# Mutating an antibody Fv against a Gemmiger DUF739 family protein

The target is a DUF739 family protein from Gemmiger: MKGSYRELHSAIIRAGFTCSNLASAIGISPQALSHKMNGYSLFTTKEIARIGKVLNIPKNDYYTIFIEPLT

The starting Fv, with each chain numbered sequentially: VH: EVQLVESGPSLVKPSQTLSLTCSVTGDSVTSDAWNWIRKFPGNKLEFMGYILSGGYTYYKPSLKSRISITRDTSKNQYFLQLNSVTAEDTATYYCAREYYDDETGRWIIKYWGQGTSVTVSS VL: DIQMTQTTSSLSASLGDGITISCRASQDIGKFLNWYQQKPDGTVKLLIYYASRLQSGVPSRFSGSGSGTDYSLTISNLEQEDIATYFCQQGERNPTTFGGGTKLEIK

A model of the two together, with the target as the first chain:
């Protein structure tokens, strides 16, 4: 696992969120979100879907935001 | 089978708050996304907002100053409050359930309630 | 917001005919276009999602197509039960938006 989610962090900031309030919005702890963004655990499909909905991420950006960090 | 039923007053006076309830059976309001949508006279549909599984709400920007969507997980219900109504808020109000579709990767509004008609008039 | 335009507000057709209802988005919506049927009794059902995918339980005489900004719903072999108003909806950008609807009458 590459563990760098720079594009996700950028999307969070552009949407006016903090990591803490994004975690709350999708129903996980800030610590759980931090672990996933730092590569210590994986996002589930449901978590990715909720993040995309909350941040209004266009589907075309999903690969760059969520998949590229895994390659 | 998921069923959604809207309830609330059919007549509301201008400047008052419109309050509606969506009662859900067959699934939990803590899953997926739960929407309020209204249809104006003349058949125009307007998305109003949703509440997501973690309690996050999103509101259409033009309504944001007057709308609140909440839920009661113990009663399996979610609610719409629309403040300071005018005659322009006269519409049929629908609750609707939105699902994430794994195959397309898209959120799809799939199940709708029957709708409840609300008239705003003095 | 993304504007969704259905230029035809009503259609009349005969039983057994085929019809096509058009829907245009004000910008590219990446095929995230759904079609809904509202019967005269007020009941709303999803027909087509992701531009062309048929929802379970919907007759195969319904089909959808399109990409980019231009989409259509086709109903072949019209039946009496198809009397309804048909709406398109984009889900690509918040807030989701609907077309103005196309009312179908059978003569």
């Amino acid at each position: 696992m590459k563990g760098s989610y720079r594009e996700l962090h950028s999307a969070i900031i552009r949407a006016g969120f903090t990591c803490s309030n994004l975690a709350s919005a999708i129903g996980i702890s800030p610590q759980a979100l931090s672990h996933k963004m730092n590569g210590y655990s994986l996002f589930t499909t449901k978590e990715i879907a909720r993040i995309g909905k909350v941040l209004n991420i266009p589907k075309n950006d999903y690969y760059t935001i969520f998949i590229e960090p895994l390659t | 089978e998921v069923q959604l039923v809207e309830s609330g007053p059919s007549l509301v006076k201008p400047s008052q708050t419109l309050s509606l309830t969506c009662s859900v059976t067959g699934d939990s309001v803590t899953s997926d996304a739960w929407n309020w949508i209204r249809k104006f006279p003349g058949n125009k549909l307007e998305f109003m907002g949703y509440i997501l599984s973690g309690g996050y709400t999103y509101y259409k920007p033009s309504l944001k100053s007057r709308i609140s969507i909440t839920r009661d997980t113990s009663k399996n219900q979610y609610f719409l409050q629309l403040n300071s109504v005018t005659a322009e808020d006269t519409a049929t109000y629908y609750c609707a359930r939105e699902y994430y579709d794994d195959e397309t990767g898209r959120w799809i509004i799939k199940y709708w309630g029957q709708g409840t008609s609300v008239t705003v008039s003095s | 917001d993304i504007q969704m335009t259905q230029t035809t507000s009503s259609l009349s057709a005969s039983l057994g005919d085929g019809i096509t209802i058009s829907c245009r988005a004000s910008q590219d919506i990446g095929k995230f276009l759904n079609w809904y049927q509202q019967k005269p009794d007020g009941t709303v059902k999803l027909l087509i999602y992701y531009a062309s995918r048929l929802q379970s339980g919907v007759p195969s005489r319904f089909s959808g197509s399109g990409s980019g900004t231009d989409y259509s719903l086709t109903i072949s072999n019209l039946e009496q039960e198809d009397i309804a108003t048909y709406f398109c909806q984009q889900g690509e950008r918040n807030p989701t938006t609907f077309g103005g609807g196309t009312k179908l009458e059978i003569k």

All structures here are computer models, and every effect on binding is predicted from them rather than measured.

## Design 1: heavy-chain E98->Y

My read on the prediction for heavy-chain E98->Y is that affinity probably shows no real difference. In CDR-H3, the glutamate forms a salt bridge with target K53. The tyrosine finds no lasting partner, and the antibody docks differently, so the tie does not show that the bridge is dispensable in the original pose. The starting Fv remains the baseline, the best design so far.

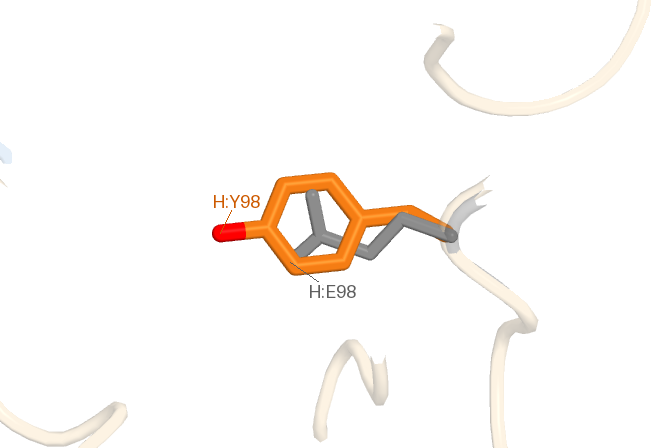
Heavy-chain E98->Y, with the old binder laid onto the new pose, the old side chain gray and the new one orange; target residues, blue in close-ups, are too distant to draw here. Here and below, any dashes link polar atoms that lie close in one sampled model; the discussion ignores those that don't recur across predictions.

## Design 2: heavy-chain D32->K and D102->E

With heavy-chain D32->K and D102->E, predicted affinity worsens sharply. In the baseline, D32 of CDR-H1 makes a salt bridge with target K46, while D102 of CDR-H3 only grazes target T45. The variant has no reliable docking arrangement. Putting a lysine opposite a lysine is the likelier culprit, though this pair cannot separate the two mutations. Neither is kept.

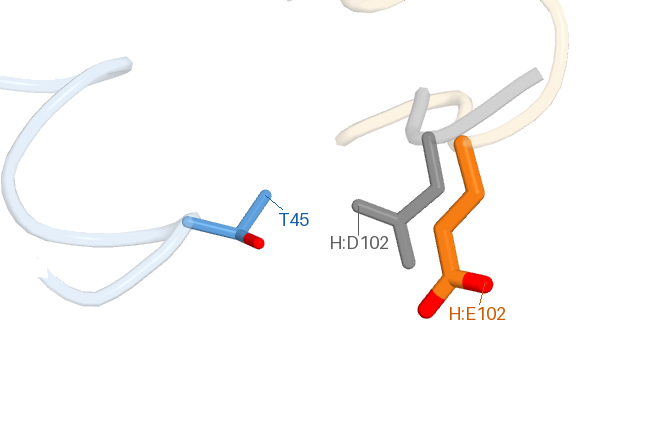
Heavy-chain D102->E beside target T45, with the variant laid onto the earlier pose.

## Design 3: heavy-chain S53->T and G105->R

Against the baseline, heavy-chain S53->T with G105->R likely loses on predicted binding, by a wide margin. S53 of CDR-H2 hydrogen-bonds to target R50, and G105 of CDR-H3 brushes target K59. Once both are mutated, the antibody cannot be placed with confidence. Arginine may repel the nearby lysine, or threonine's extra methyl may disturb the hydrogen bond. Both mutations are dropped.

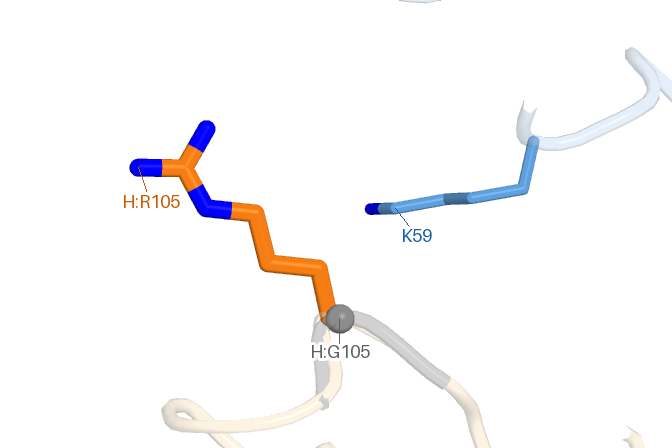
Heavy-chain G105->R beside target K59, with the variant laid onto the earlier pose.

## Design 4: heavy-chain Y56->G

Versus the baseline, heavy-chain Y56->G is predicted to bind worse. This CDR-H2 tyrosine rests against a hydrophobic patch formed by target F17, A25 and V54. Glycine has no side chain to cover that patch and also makes loops more flexible, which may explain why no dependable pose emerges. The tyrosine stays.

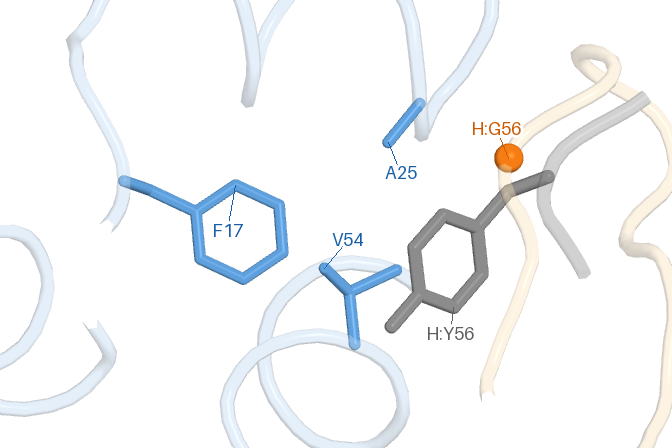
Heavy-chain Y56->G with target F17, A25 and V54.

## Design 5: heavy-chain L52->F and S53->F

The variant with heavy-chain L52->F and S53->F is predicted to engage the target more strongly than the baseline does. At CDR-H2 position 52, leucine lies against target K53 alone, whereas phenylalanine also reaches R50 and V54. At position 53, serine's hydrogen bond to target R50 gives way to a ring lying against I26, G27 and R50.

Arginine and lysine have long hydrocarbon stems beneath their charged tips, so aromatic rings plausibly suit this surface. Neither mutation can take the credit alone, and both enter the baseline.

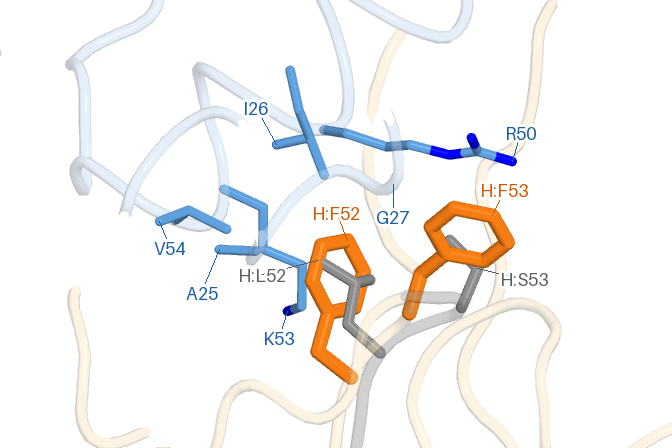
Heavy-chain L52->F and S53->F with target A25, I26, G27, R50, K53 and V54.

## Design 6: light-chain E92->Y

Assessed for binding to the target, the light-chain E92->Y variant is predicted to be weaker than the baseline. The CDR-L3 glutamate has no persistent contact here, and the tyrosine merely skims target P58 and K59. Nearby, light-chain F32 gains contact with target K59, while heavy-chain G105 loses a backbone hydrogen bond to it. That exchange, or the removal of a negative charge near the lysine, may account for the loss. The glutamate is retained.

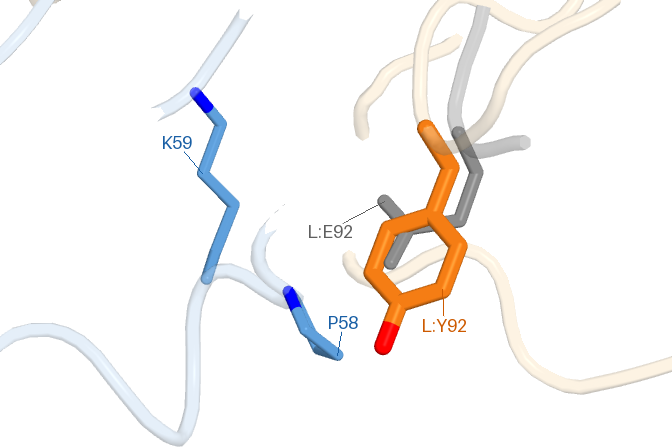
Light-chain E92->Y with target P58 and K59.

## Design 7: heavy-chain Y56->L

My read on heavy-chain Y56->L is a probable large loss in predicted affinity. The tyrosine covers target F17, A25 and V54, but with leucine the model finds no trustworthy pose. Hydrophobic character alone is apparently not enough. Together with the glycine result, this suggests that the patch needs the reach or flat shape of tyrosine. The baseline is unchanged.

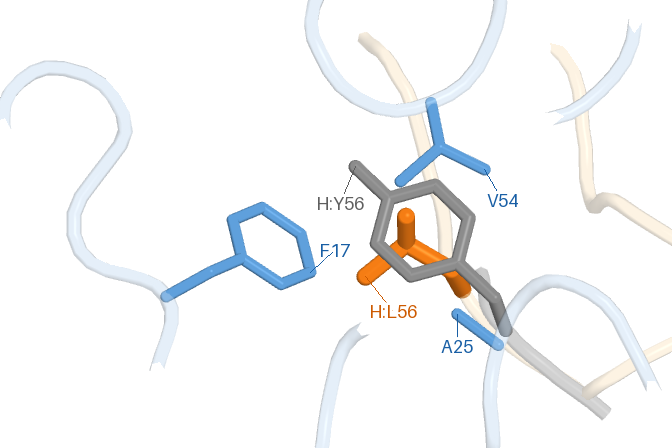
Heavy-chain Y56->L with target F17, A25 and V54.

## Design 8: heavy-chain Y56->L and R106->Y

With heavy-chain Y56->L and R106->Y, computed affinity falls steeply. The first mutation again removes the ring from target F17, A25 and V54. The second replaces a CDR-H3 arginine that lies against target K59, another positive residue. The resulting pose is too uncertain to reveal new contacts. Because Y56->L is already very damaging alone, this design says little about R106->Y. Neither is carried forward.

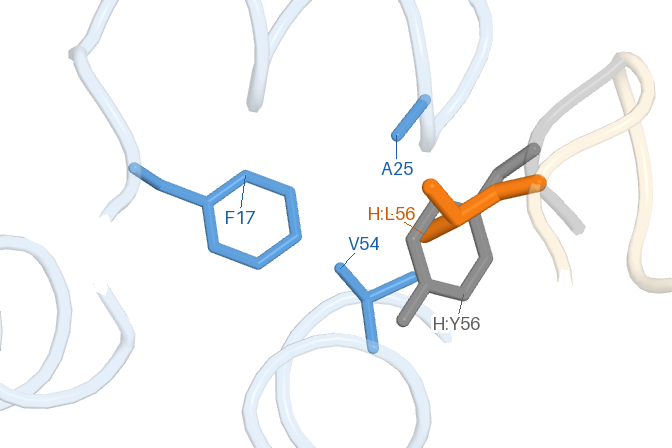
Heavy-chain Y56->L in the double mutant, with target F17, A25 and V54.

## Design 9: heavy-chain G54->S

Against the baseline, heavy-chain G54->S likely wins on predicted binding. The CDR-H2 glycine makes only glancing contact with target S24 and A25. Serine settles against A25 and hydrogen-bonds to its backbone. A small polar residue seems to fill the gap without crowding, and it illustrates how even a nonpolar target residue offers polar partners in its backbone. The mutation joins the baseline.

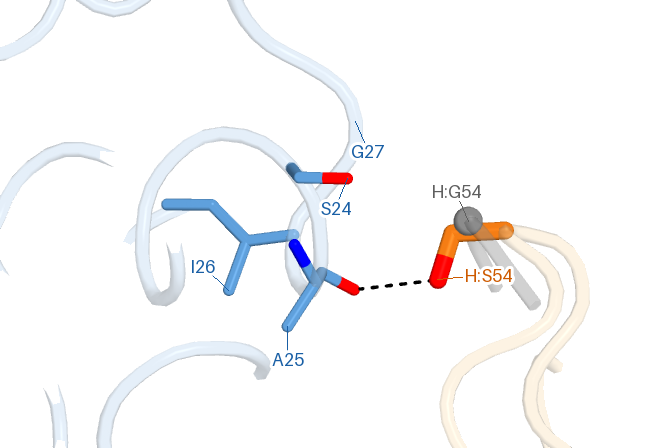
Heavy-chain G54->S with target S24, A25, I26 and G27.

## Design 10: heavy-chain G105->L

Versus the baseline, heavy-chain G105->L is expected to bind about equally well. Glycine only just reaches target K59 in this baseline, while leucine forms a hydrogen bond to it through the antibody backbone. That bond needs no particular side chain, and the added bulk appears to find nothing useful to do. Glycine stays.

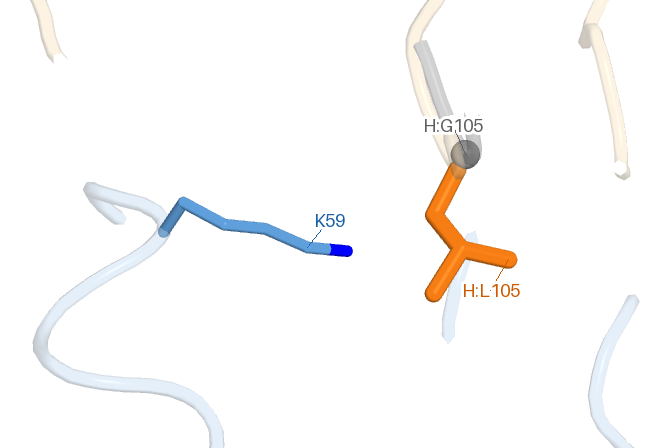
Heavy-chain G105->L with target K59.

## Design 11: light-chain E92->Y

Built on the current baseline, the light-chain E92->Y variant is predicted to engage the target less strongly. The glutamate now hydrogen-bonds to the backbone of target K59, and tyrosine trades that bond for faint contact with P58, K59 and N60. The same mutation also loses in design 6, where there is no such bond to break, so a general preference for negative charge near K59 fits both results better. It is discarded again.

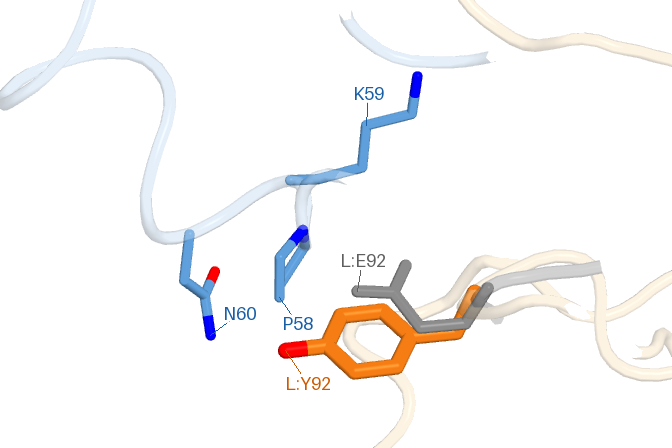
Light-chain E92->Y with target P58, K59 and N60.

## Design 12: heavy-chain F53->A

Assessed for target binding, the heavy-chain F53->A variant is computed to be far weaker than the baseline. The phenylalanine lies across target G27 and R50, and trimming it to a methyl group leaves no convincing pose. This single change suggests that the ring introduced at position 53 is now an important support. It is kept in place.

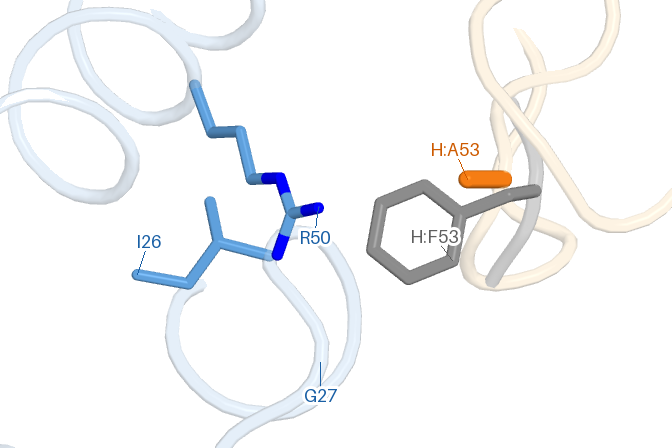
Heavy-chain F53->A with target I26, G27 and R50, with the variant laid onto the earlier pose.

## Design 13: heavy-chain F53->L and light-chain E92->Y

I read heavy-chain F53->L with light-chain E92->Y as probably a large loss in modelled affinity. Leucine keeps the contact with target R50 but gives up G27. Tyrosine leans on target P58 in place of glutamate's hydrogen bond to the K59 backbone. The pose shifts, and light-chain R93 loses its own contact with target P58. Since E92->Y is unfavorable alone, leucine's share of the loss is uncertain. Both are set aside.

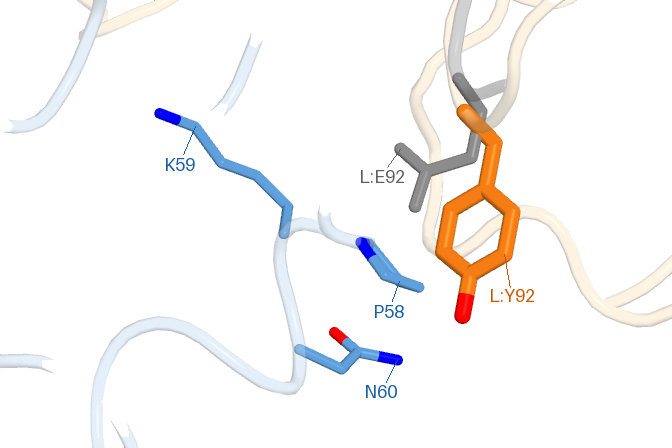
Light-chain E92->Y in the double mutant, with target P58, K59 and N60.

## Design 14: heavy-chain R106->S

With heavy-chain R106->S, predicted affinity improves greatly. Arginine presses against target K59, bringing like charges together, whereas serine has no sustained contact with the target. Relieving the repulsion is apparently worth much more than the lost packing. Tyrosine also removes this charge in design 8, but Y56->L could have masked any benefit there. Serine becomes part of the baseline.

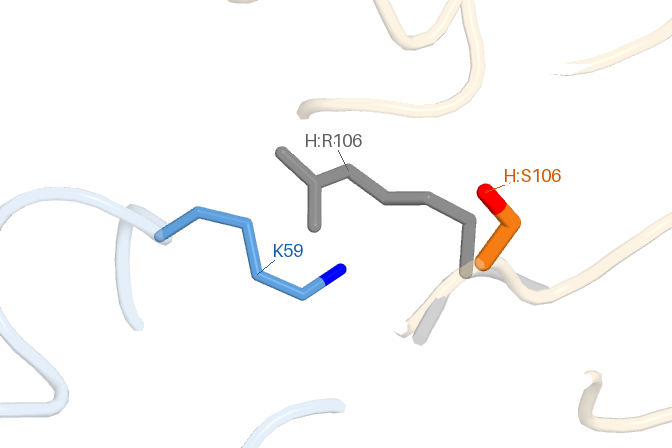
Heavy-chain R106->S with target K59.

## Design 15: heavy-chain D102->E

Against the baseline, heavy-chain D102->E likely ties on predicted binding. Aspartate has no stable partner here, and the longer glutamate just grazes target K46, while heavy-chain G105 loses its backbone hydrogen bond to target K59. The tie points toward heavy-chain D32->K as the trouble in design 2, although the baselines differ. The mutation is not adopted.

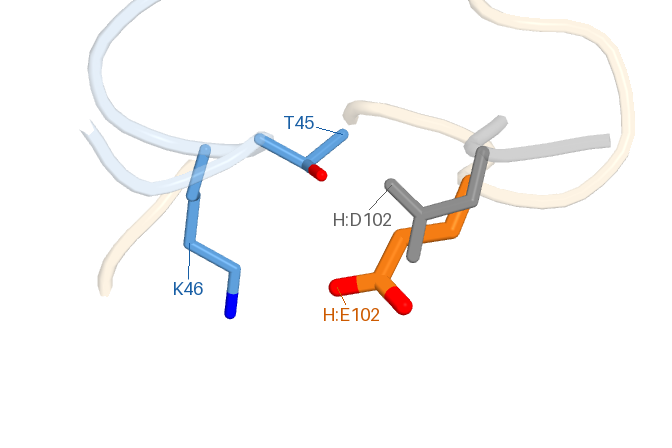
Heavy-chain D102->E with target T45 and K46.

## What this target wants from a binder

Design 14 is the best overall and is predicted to bind far better than the starting Fv, with a confidently modelled interface.

It carries heavy-chain L52->F, S53->F, G54->S and R106->S: VH: EVQLVESGPSLVKPSQTLSLTCSVTGDSVTSDAWNWIRKFPGNKLEFMGYIFFSGYTYYKPSLKSRISITRDTSKNQYFLQLNSVTAEDTATYYCAREYYDDETGSWIIKYWGQGTSVTVSS VL: DIQMTQTTSSLSASLGDGITISCRASQDIGKFLNWYQQKPDGTVKLLIYYASRLQSGVPSRFSGSGSGTDYSLTISNLEQEDIATYFCQQGERNPTTFGGGTKLEIK

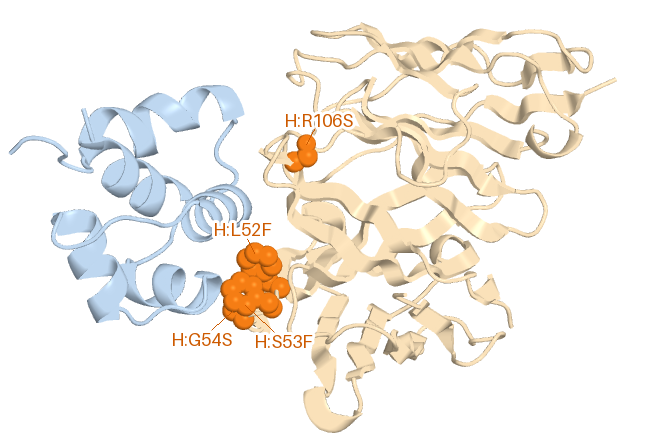
The whole final complex, with the target pale blue, the antibody pale orange and the side chains that differ from the start as orange spheres.

The predictions favor aromatic side chains over the target's helices. Heavy-chain Y50, F52, F53, Y100 and W107 together cover target I26, A49, R50, K53 and V54, while heavy-chain Y56 covers target F17, A25 and V54. The evidence for large rings is strongest at heavy-chain positions 53 and 56; the roles of Y50, Y100 and W107 rest on modelled contacts alone.

Around this core, they favor a small hydrogen-bonding residue at heavy-chain 54, a small neutral one at heavy-chain 106, and glutamate over tyrosine at light-chain 92. Light-chain R93 and N94 add hydrogen bonds to target N56. Heavy-chain E98 pairs with target K53, although tyrosine there ties in another pose.

The predictions argue against shrinking the rings at heavy-chain 53 and 56, and against placing positive charge beside target K59 or, less certainly, K46.